Q: The target is the ORF52 protein of Plutella xylostella granulovirus: MNYLTSVMEYFSSNRRIEDILIDLTYKVDDLQKSIEGLSYGEPLISPRSSNHSDGSNLGVFVKQRINNNTQLQYVTGNTAAYNTRKQMYEEINMDKIYDDKDPEPNLKKLKINEQLIRNGCELCTISDNSLIVNCDCDKVVRIIGEVLKE

The starting design is a 93-residue minibinder: SLIKLAKDTIKQLEESTDIREKLDFANILIQTLKFLFVENNASEKLLKRLAKLTDKYAEYVKHPKDPEKFFKDFIKDAKKLLKDFEKEAAANQ

Modelled complex:
């Protein structure tokens, strides 16, 4: 009884932790999208204000996962938050395959997703910027590279 | 390291004067703490506290009210959570 009870408690605890993490990941990524739609009151920039350093950005990160899956993570945003998000994904050892200014990052995300599907990859969307791709990482990187060259 | 990034993000959150930027850094901080806790097998108690902090953040985003109090409380809770994680990690080393 002690052995069986210990095994059942271990799996039960692991399942609760996994459920918490899945819910947390979804919520945090969904809230990032919601924040992009909010208009909180920073005073409007003066007409003479320089806007040189605050362009839109797109980062694309990948990591090989088990069962021939690839973790695909997009990073968007203005320069300050964008740089901090990039550091976050670098700290968890994801491979950065694209990092540049992009006036329409959401369009490029859609083009990448479409091209992955056209090449037979299945996409499991966790959030707008976080996906699991049912293709090996080398194939995913190759396909993304073709889109980014254009 | 993720600990250094979390501490740096808290400082950025404290120093920012733009609510939109503060919301971005708060989001990053929660995500950084999630990765830190997962990589170090943090206890269920710590994960539940992070989830609760995330719920308070979600409520603020949906019904913005009193941003100065919200961010003051959020930063306080995030600092305590990180400190308690560091204590737990040291005890389990």
């Amino acid at each position: 009884m002690n052995y069986l009870t210990s095994v059942m408690e271990y799996f039960s605890s692991n399942r609760r932790i996994e459920d918490i993490l899945i819910d947390l990941t979804y919520k945090v990524d969904d809230l990032q999208k919601s924040i992009e739609g909010l208009s909180y009151g920073e005073p409007l920039i003066s007409p003479r204000s320089s806007n040189h350093s605050d362009g839109s950005n797109l980062g694309v990160f990948v990591k090989q996962r088990i069962n021939n899956n690839t973790q695909l993570q997009y990073v968007t945003g203005n320069t300050a938050a964008y740089n901090t998000r990039k550091q976050m994904y670098e700290e968890i050892n994801m491979d950065k395959i694209y990092d540049d200014k992009d006036p329409e990052p959401n369009l490029k995300k859609l083009k990448i997703n479409e091209q992955l599907i056209r090449n037979g990859c299945e996409l499991c969307t966790i959030s707008d910027n976080s996906l699991i791709v049912n293709c090996d990482c080398d194939k995913v990187v190759r396909i993304i590279g073709e889109v980014l060259k254009e | 390291s993720l600990i250094k990034l979390a501490k740096d993000t808290i400082k950025q959150l404290e120093e920012s004067t733009d609510i939109r930027e503060k919301l971005d850094f708060a989001n990053i901080l929660i995500q950084t703490l999630k990765f830190l806790f997962v990589e170090n097998n943090a206890s269920e108690k710590l994960l539940k506290r992070l989830a609760k902090l995330t719920d308070k953040y979600a409520e603020y985003v949906k019904h913005p009210k009193d941003p100065e109090k919200f961010f003051k409380d959020f930063i306080k809770d995030a600092k305590k959570l990180l400190k308690d994680f560091e204590k737990e990690a040291a005890a389990n080393q």

How does it sit?

A: All structures and outcomes here are computed rather than measured. Binder helix 1 rests L2 and L5 against target Q87, M88, E91 and I92. Helix 2 bridges the target helices carrying M88 and V28. Helix 3 follows target I17, I20, L24 and L31, with salt bridges to target R16 and K27.

Q: Binder K34 and L50 touch target L24, and K34 hydrogen-bonds to target T25. Weaker or stronger with K34F and L50D?

A: Neither, by prediction, so the start remains the running best. F34 lies against target I20, L21 and L24, while D50 has no steady partner. New hydrophobic contact may offset the losses.

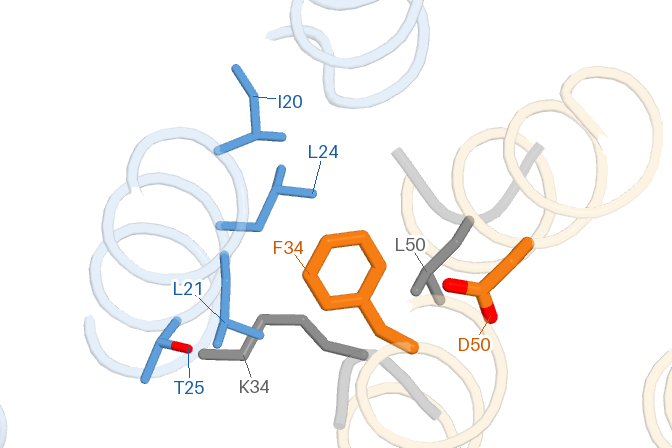
K34F and L50D near target I20, L21, L24 and T25, with old side chains gray, new ones orange and target residues blue. Here and below, any dashes link polar atoms that lie close in one sampled model; a bond that most other predictions lack is treated as absent in the text.

Q: Binder S1 makes a backbone hydrogen bond to target E91, and L2 touches target E91 and I92. Does the S1N, L2F mutant gain or lose affinity?

A: It loses much predicted affinity and is dropped. F2 keeps both partners, but N1 only grazes target E91, and binder Q12 loses its bond to target T84. Either replacement might unsettle helix 1.

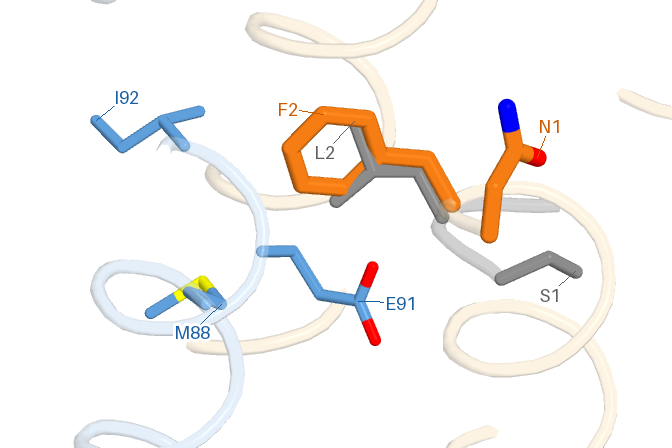
L2F and S1N near target M88, E91 and I92.

Q: Binder D8, in helix 1, has no steady contact. Your call on D8K: keep, cut or indifferent?

A: Keep; predicted binding improves, making this the running best. K8 hydrogen-bonds to target Q87, probably because lysine reaches farther than aspartate.

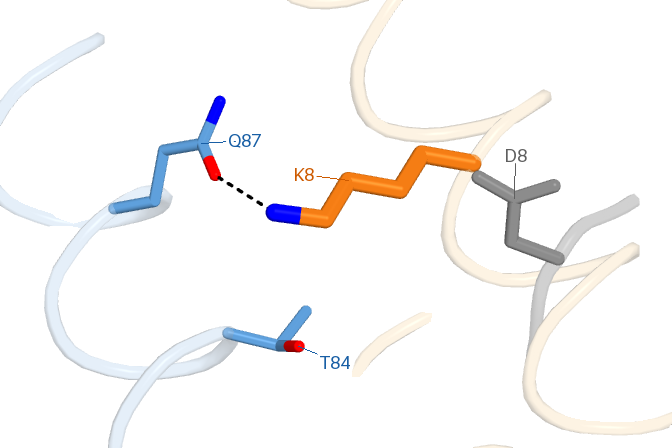
D8K near target T84 and Q87.

Q: Binder F35 touches target M88, Y89 and I92, K48 meets target I20 near R16, and A51 grazes target I20 and L24. What happens with F35Y, K48L and A51I?

A: Predicted binding increases, and all three carry forward. Y35 keeps its partners, L48 stays on target I20, and I51 settles against target L24. Less repulsion from target R16 and fuller packing may both help, though no replacement is isolated.

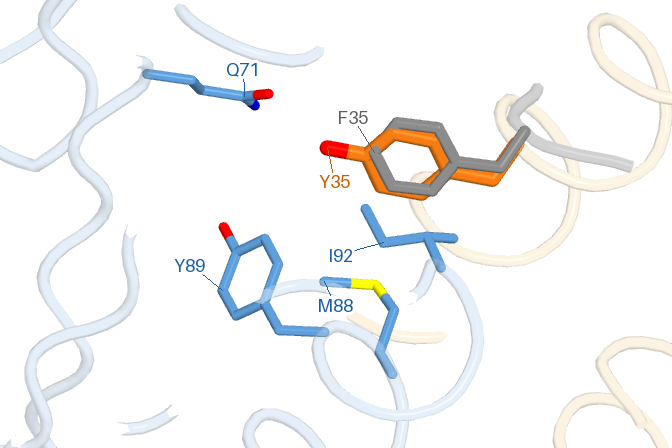
F35Y near target Q71, M88, Y89 and I92.

Q: Binder L5 rests on target Q87 and M88, while E21 brushes target N78 and A80. Weaker or stronger with L5T and E21I?

A: Weaker in the model, so neither stays. T5 hydrogen-bonds to target Q87 and E91, and I21 only skims target N78. The new bonds may not repay the lost leucine packing.

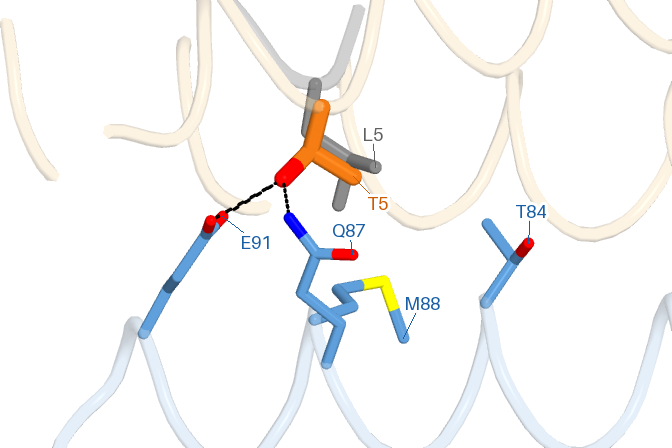
L5T near target T84, Q87, M88 and E91.

Q: Binder S1 bonds to target E91, K34 now touches target L24 and V28, and V61 grazes target S34. Do S1A, K34A and V61A gain or lose affinity?

A: They lose heavily, by prediction, and are discarded. A61 meets target I35, but A1 loses the hydrogen bond and A34 scarcely reaches target L21 and L24. Lysine's long stem may supply packing that alanine cannot, though the effects are entangled.

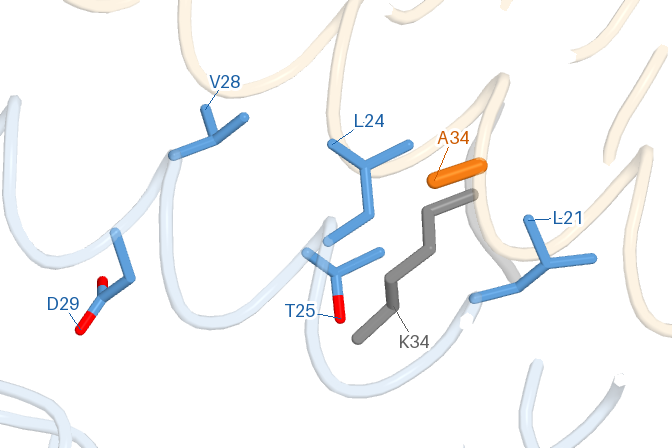
K34A near target L21, L24, T25 and V28.

Q: Binder E21 lightly contacts target N78 and A80. Keep, cut or indifferent on E21D?

A: Indifferent; predicted binding is flat, and the running best stands. The shorter D21 has no steady contact, suggesting this edge position contributes little.

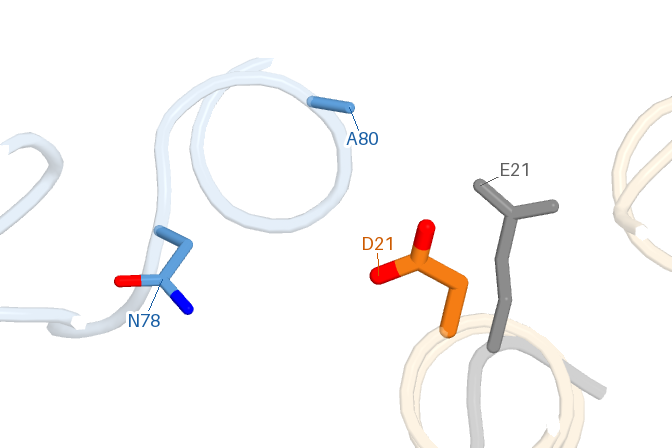
E21D near target N78 and A80.

Q: Binder L2 touches target E91 and I92, I30 touches target V28, and L50 touches target L24. What happens with L2D, I30K and L50Q?

A: Predicted binding decreases sharply, so the mutant is dropped. It cannot be placed reliably, leaving its contacts unknown. Making three hydrophobic contacts charged or polar is a plausible cause; since L50D is tolerated alongside K34F, positions 2 and 30 are likelier suspects.

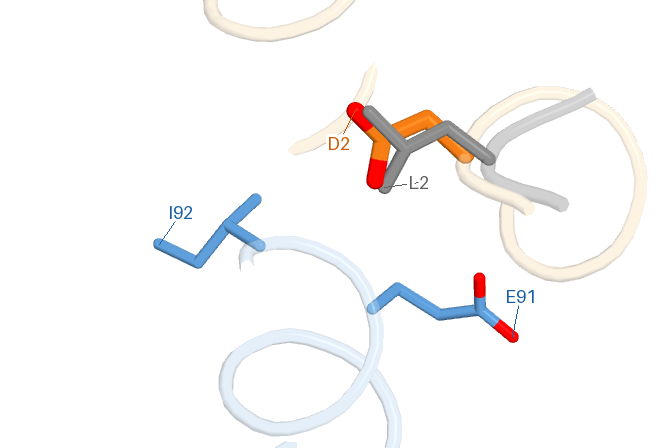
L2D laid onto the earlier design's pose, near target E91 and I92.

Q: With binder L2 against target E91 and I92, is L2Y alone weaker or stronger?

A: Weaker, the prediction says, so leucine stays. Y2 keeps both partners, but binder I28 and Q31 lose packing on target A81 and V28, respectively, despite new polar contacts elsewhere. The larger ring may shift how the binder sits.

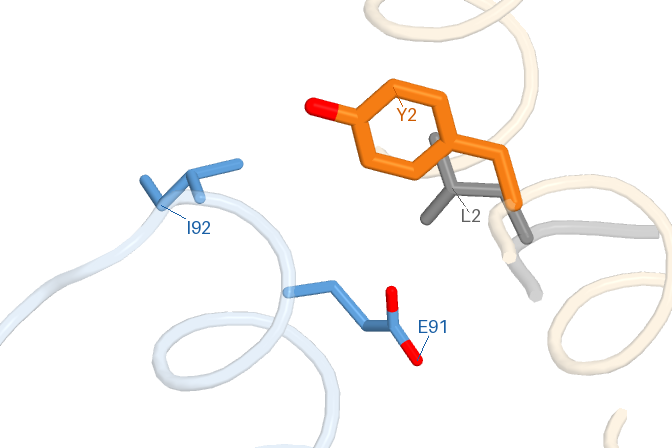
L2Y near target E91 and I92.

Q: Binder Q12 hydrogen-bonds to target T84, and D24 touches target A81. Is affinity gained or lost with Q12K and D24F?

A: Much is lost in the model, and both are discarded. F24 reaches target I45, A81, T84 and R85, but K12 has no steady partner and binder K8 loses its bond to target Q87. The added packing apparently cannot replace helix 1's hydrogen bonds.

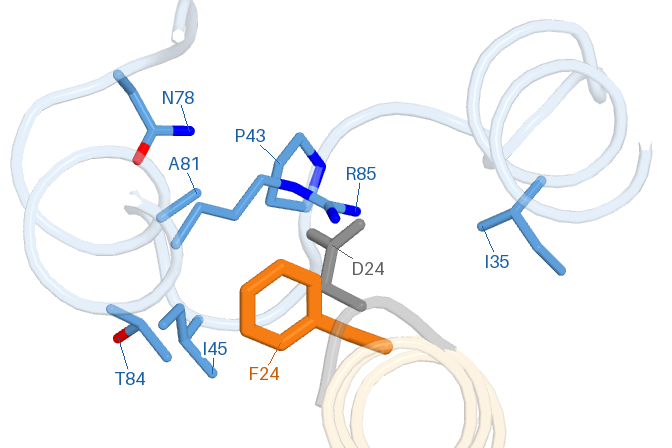
D24F near target I45, A81, T84 and R85.

Q: Binder Y35 lies on target M88, Y89 and I92. Keep, cut or indifferent on Y35L?

A: Cut; predicted binding worsens greatly. L35 retains target M88 and Y89, but both it and binder L2 lose target I92. This patch seems to need an aromatic ring's reach and breadth.

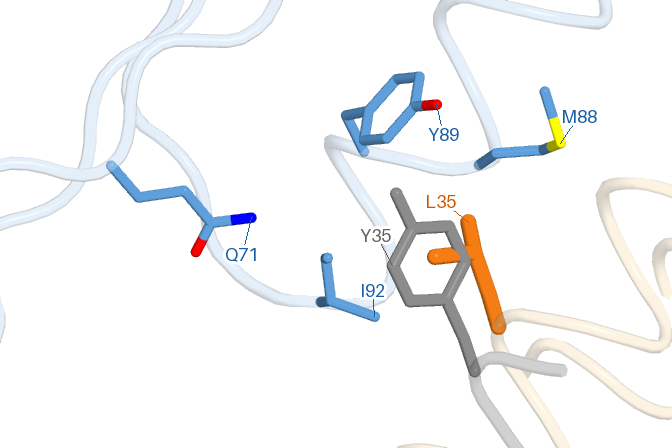
Y35L near target Q71, M88, Y89 and I92.

Q: In binder helix 2, A26 has no steady contact and I30 touches target V28. What happens with A26G and I30V?

A: Predicted binding increases, and this mutant becomes the running best. G26 remains without a steady partner, V30 touches target V28 and L31, and binder I51 gains target D23 and K27. Smaller residues may let the helices nestle closer, though neither earns credit alone.

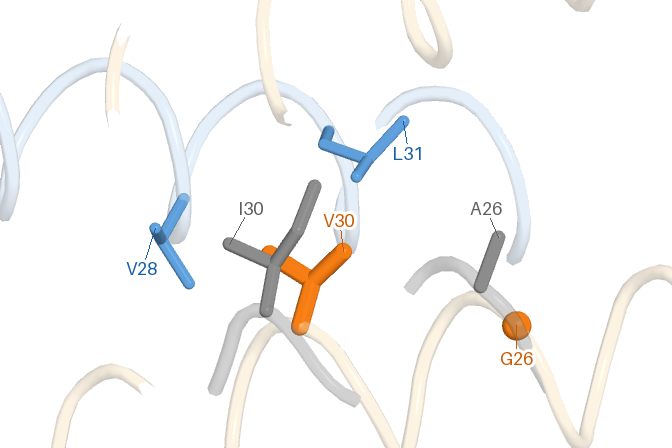
I30V and A26G near target V28 and L31.

Q: Binder F25 touches target A80 and A81. Binder E44 lies along target R16, I17 and I20, salt-bridging the arginine. Weaker or stronger with F25G and E44W?

A: Far weaker, as modelled, so neither is kept. G25 has no steady contact, and W44 merely brushes glutamate's former partners. Lost packing and charge pairing probably hurt, and adjacent glycines may loosen helix 2.

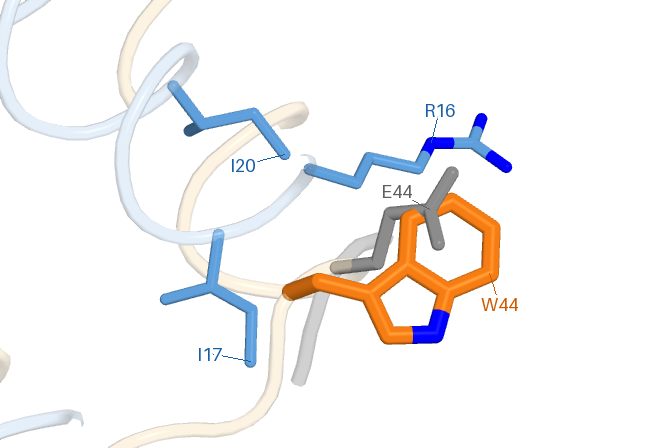
E44W near target R16, I17 and I20.

Q: Binder F25 rests on target A80 and A81, and I51 on target D23, L24 and K27. Do F25L and I51A gain or lose affinity?

A: Neither; predicted affinity is conserved, and the running best stands. L25 touches target A81 and T84, while A51 keeps only target K27. New contacts elsewhere, including binder T9 on target T84, may compensate.

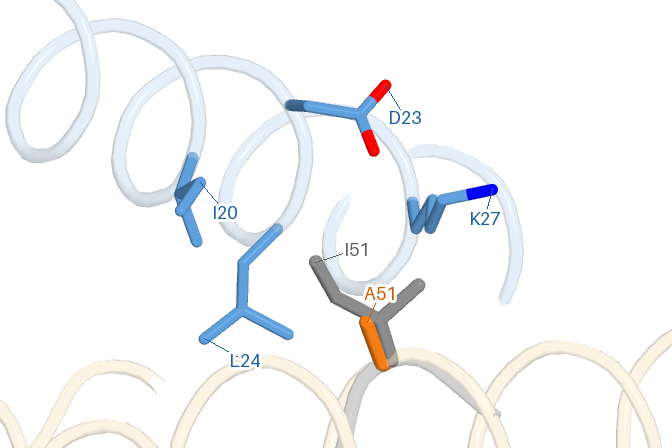
I51A near target I20, D23, L24 and K27.

Q: Binder L5 touches target Q87 and M88, T54 touches target K27 and V28, and D55 salt-bridges target K27. Your call on L5N, T54W and D55L?

A: Cut; predicted binding worsens greatly. N5 hardly reaches the target, W54 covers target L24, K27 and V28, and L55 meets target Y3 and V7. Losing the leucine packing and the salt bridge may outweigh those additions.

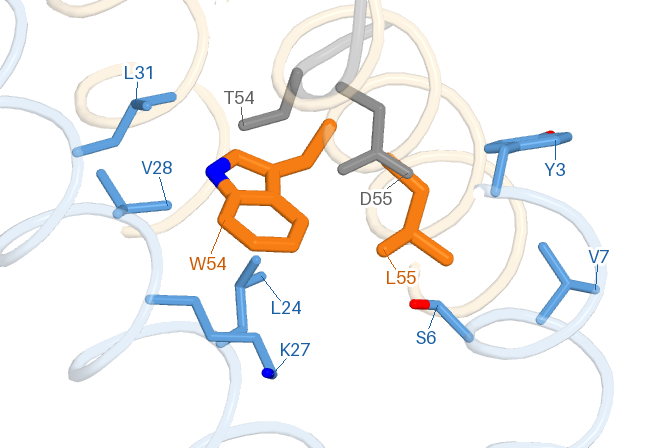
T54W and D55L near target Y3, V7, L24, K27 and V28.

Q: Which design is best overall?

A: The one carrying D8K, A26G, I30V, F35Y, K48L and A51I, predicted to bind far better than the start, with a confidently modelled interface: SLIKLAKKTIKQLEESTDIREKLDFGNILVQTLKYLFVENNASEKLLLRLIKLTDKYAEYVKHPKDPEKFFKDFIKDAKKLLKDFEKEAAANQ

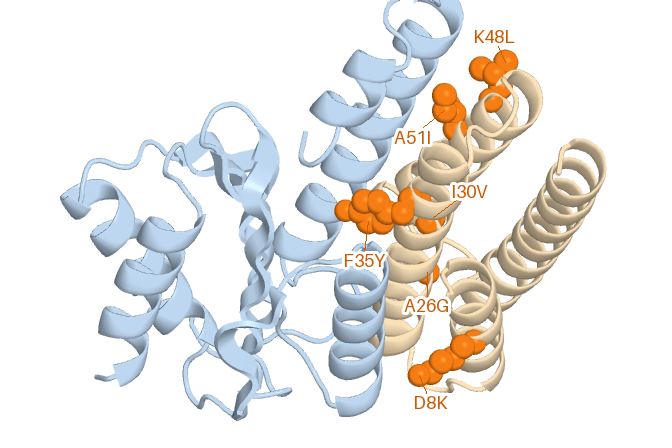
The final complex, with the target pale blue, the binder pale orange and side chains differing from the start as orange spheres.

Q: What does this target want from a binder?

A: The predictions favor fitted hydrophobic packing edged by polar contacts. Around target M88 and I92, they favor an aromatic at binder position 35 and leucines at 2 and 5. Binder S1, K8 and Q12 border that patch with hydrogen bonds.

Along target I20 to L31, they favor aliphatic binder residues such as V30, L48 and I51, a small residue at 26 and a substantial side chain at 34. Acidic binder E44 and D55 pair with target R16 and K27. Binder position 21 tolerates aspartate, and L25 with A51 is accepted.

The clearest things to avoid are leucine at binder position 35 and tyrosine at 2. Combined replacements also argue, less directly, against polar residues at 5, charges at 2 or 30, and trading hydrogen bonds or salt bridges for bulk around 12, 24, 44 and 55.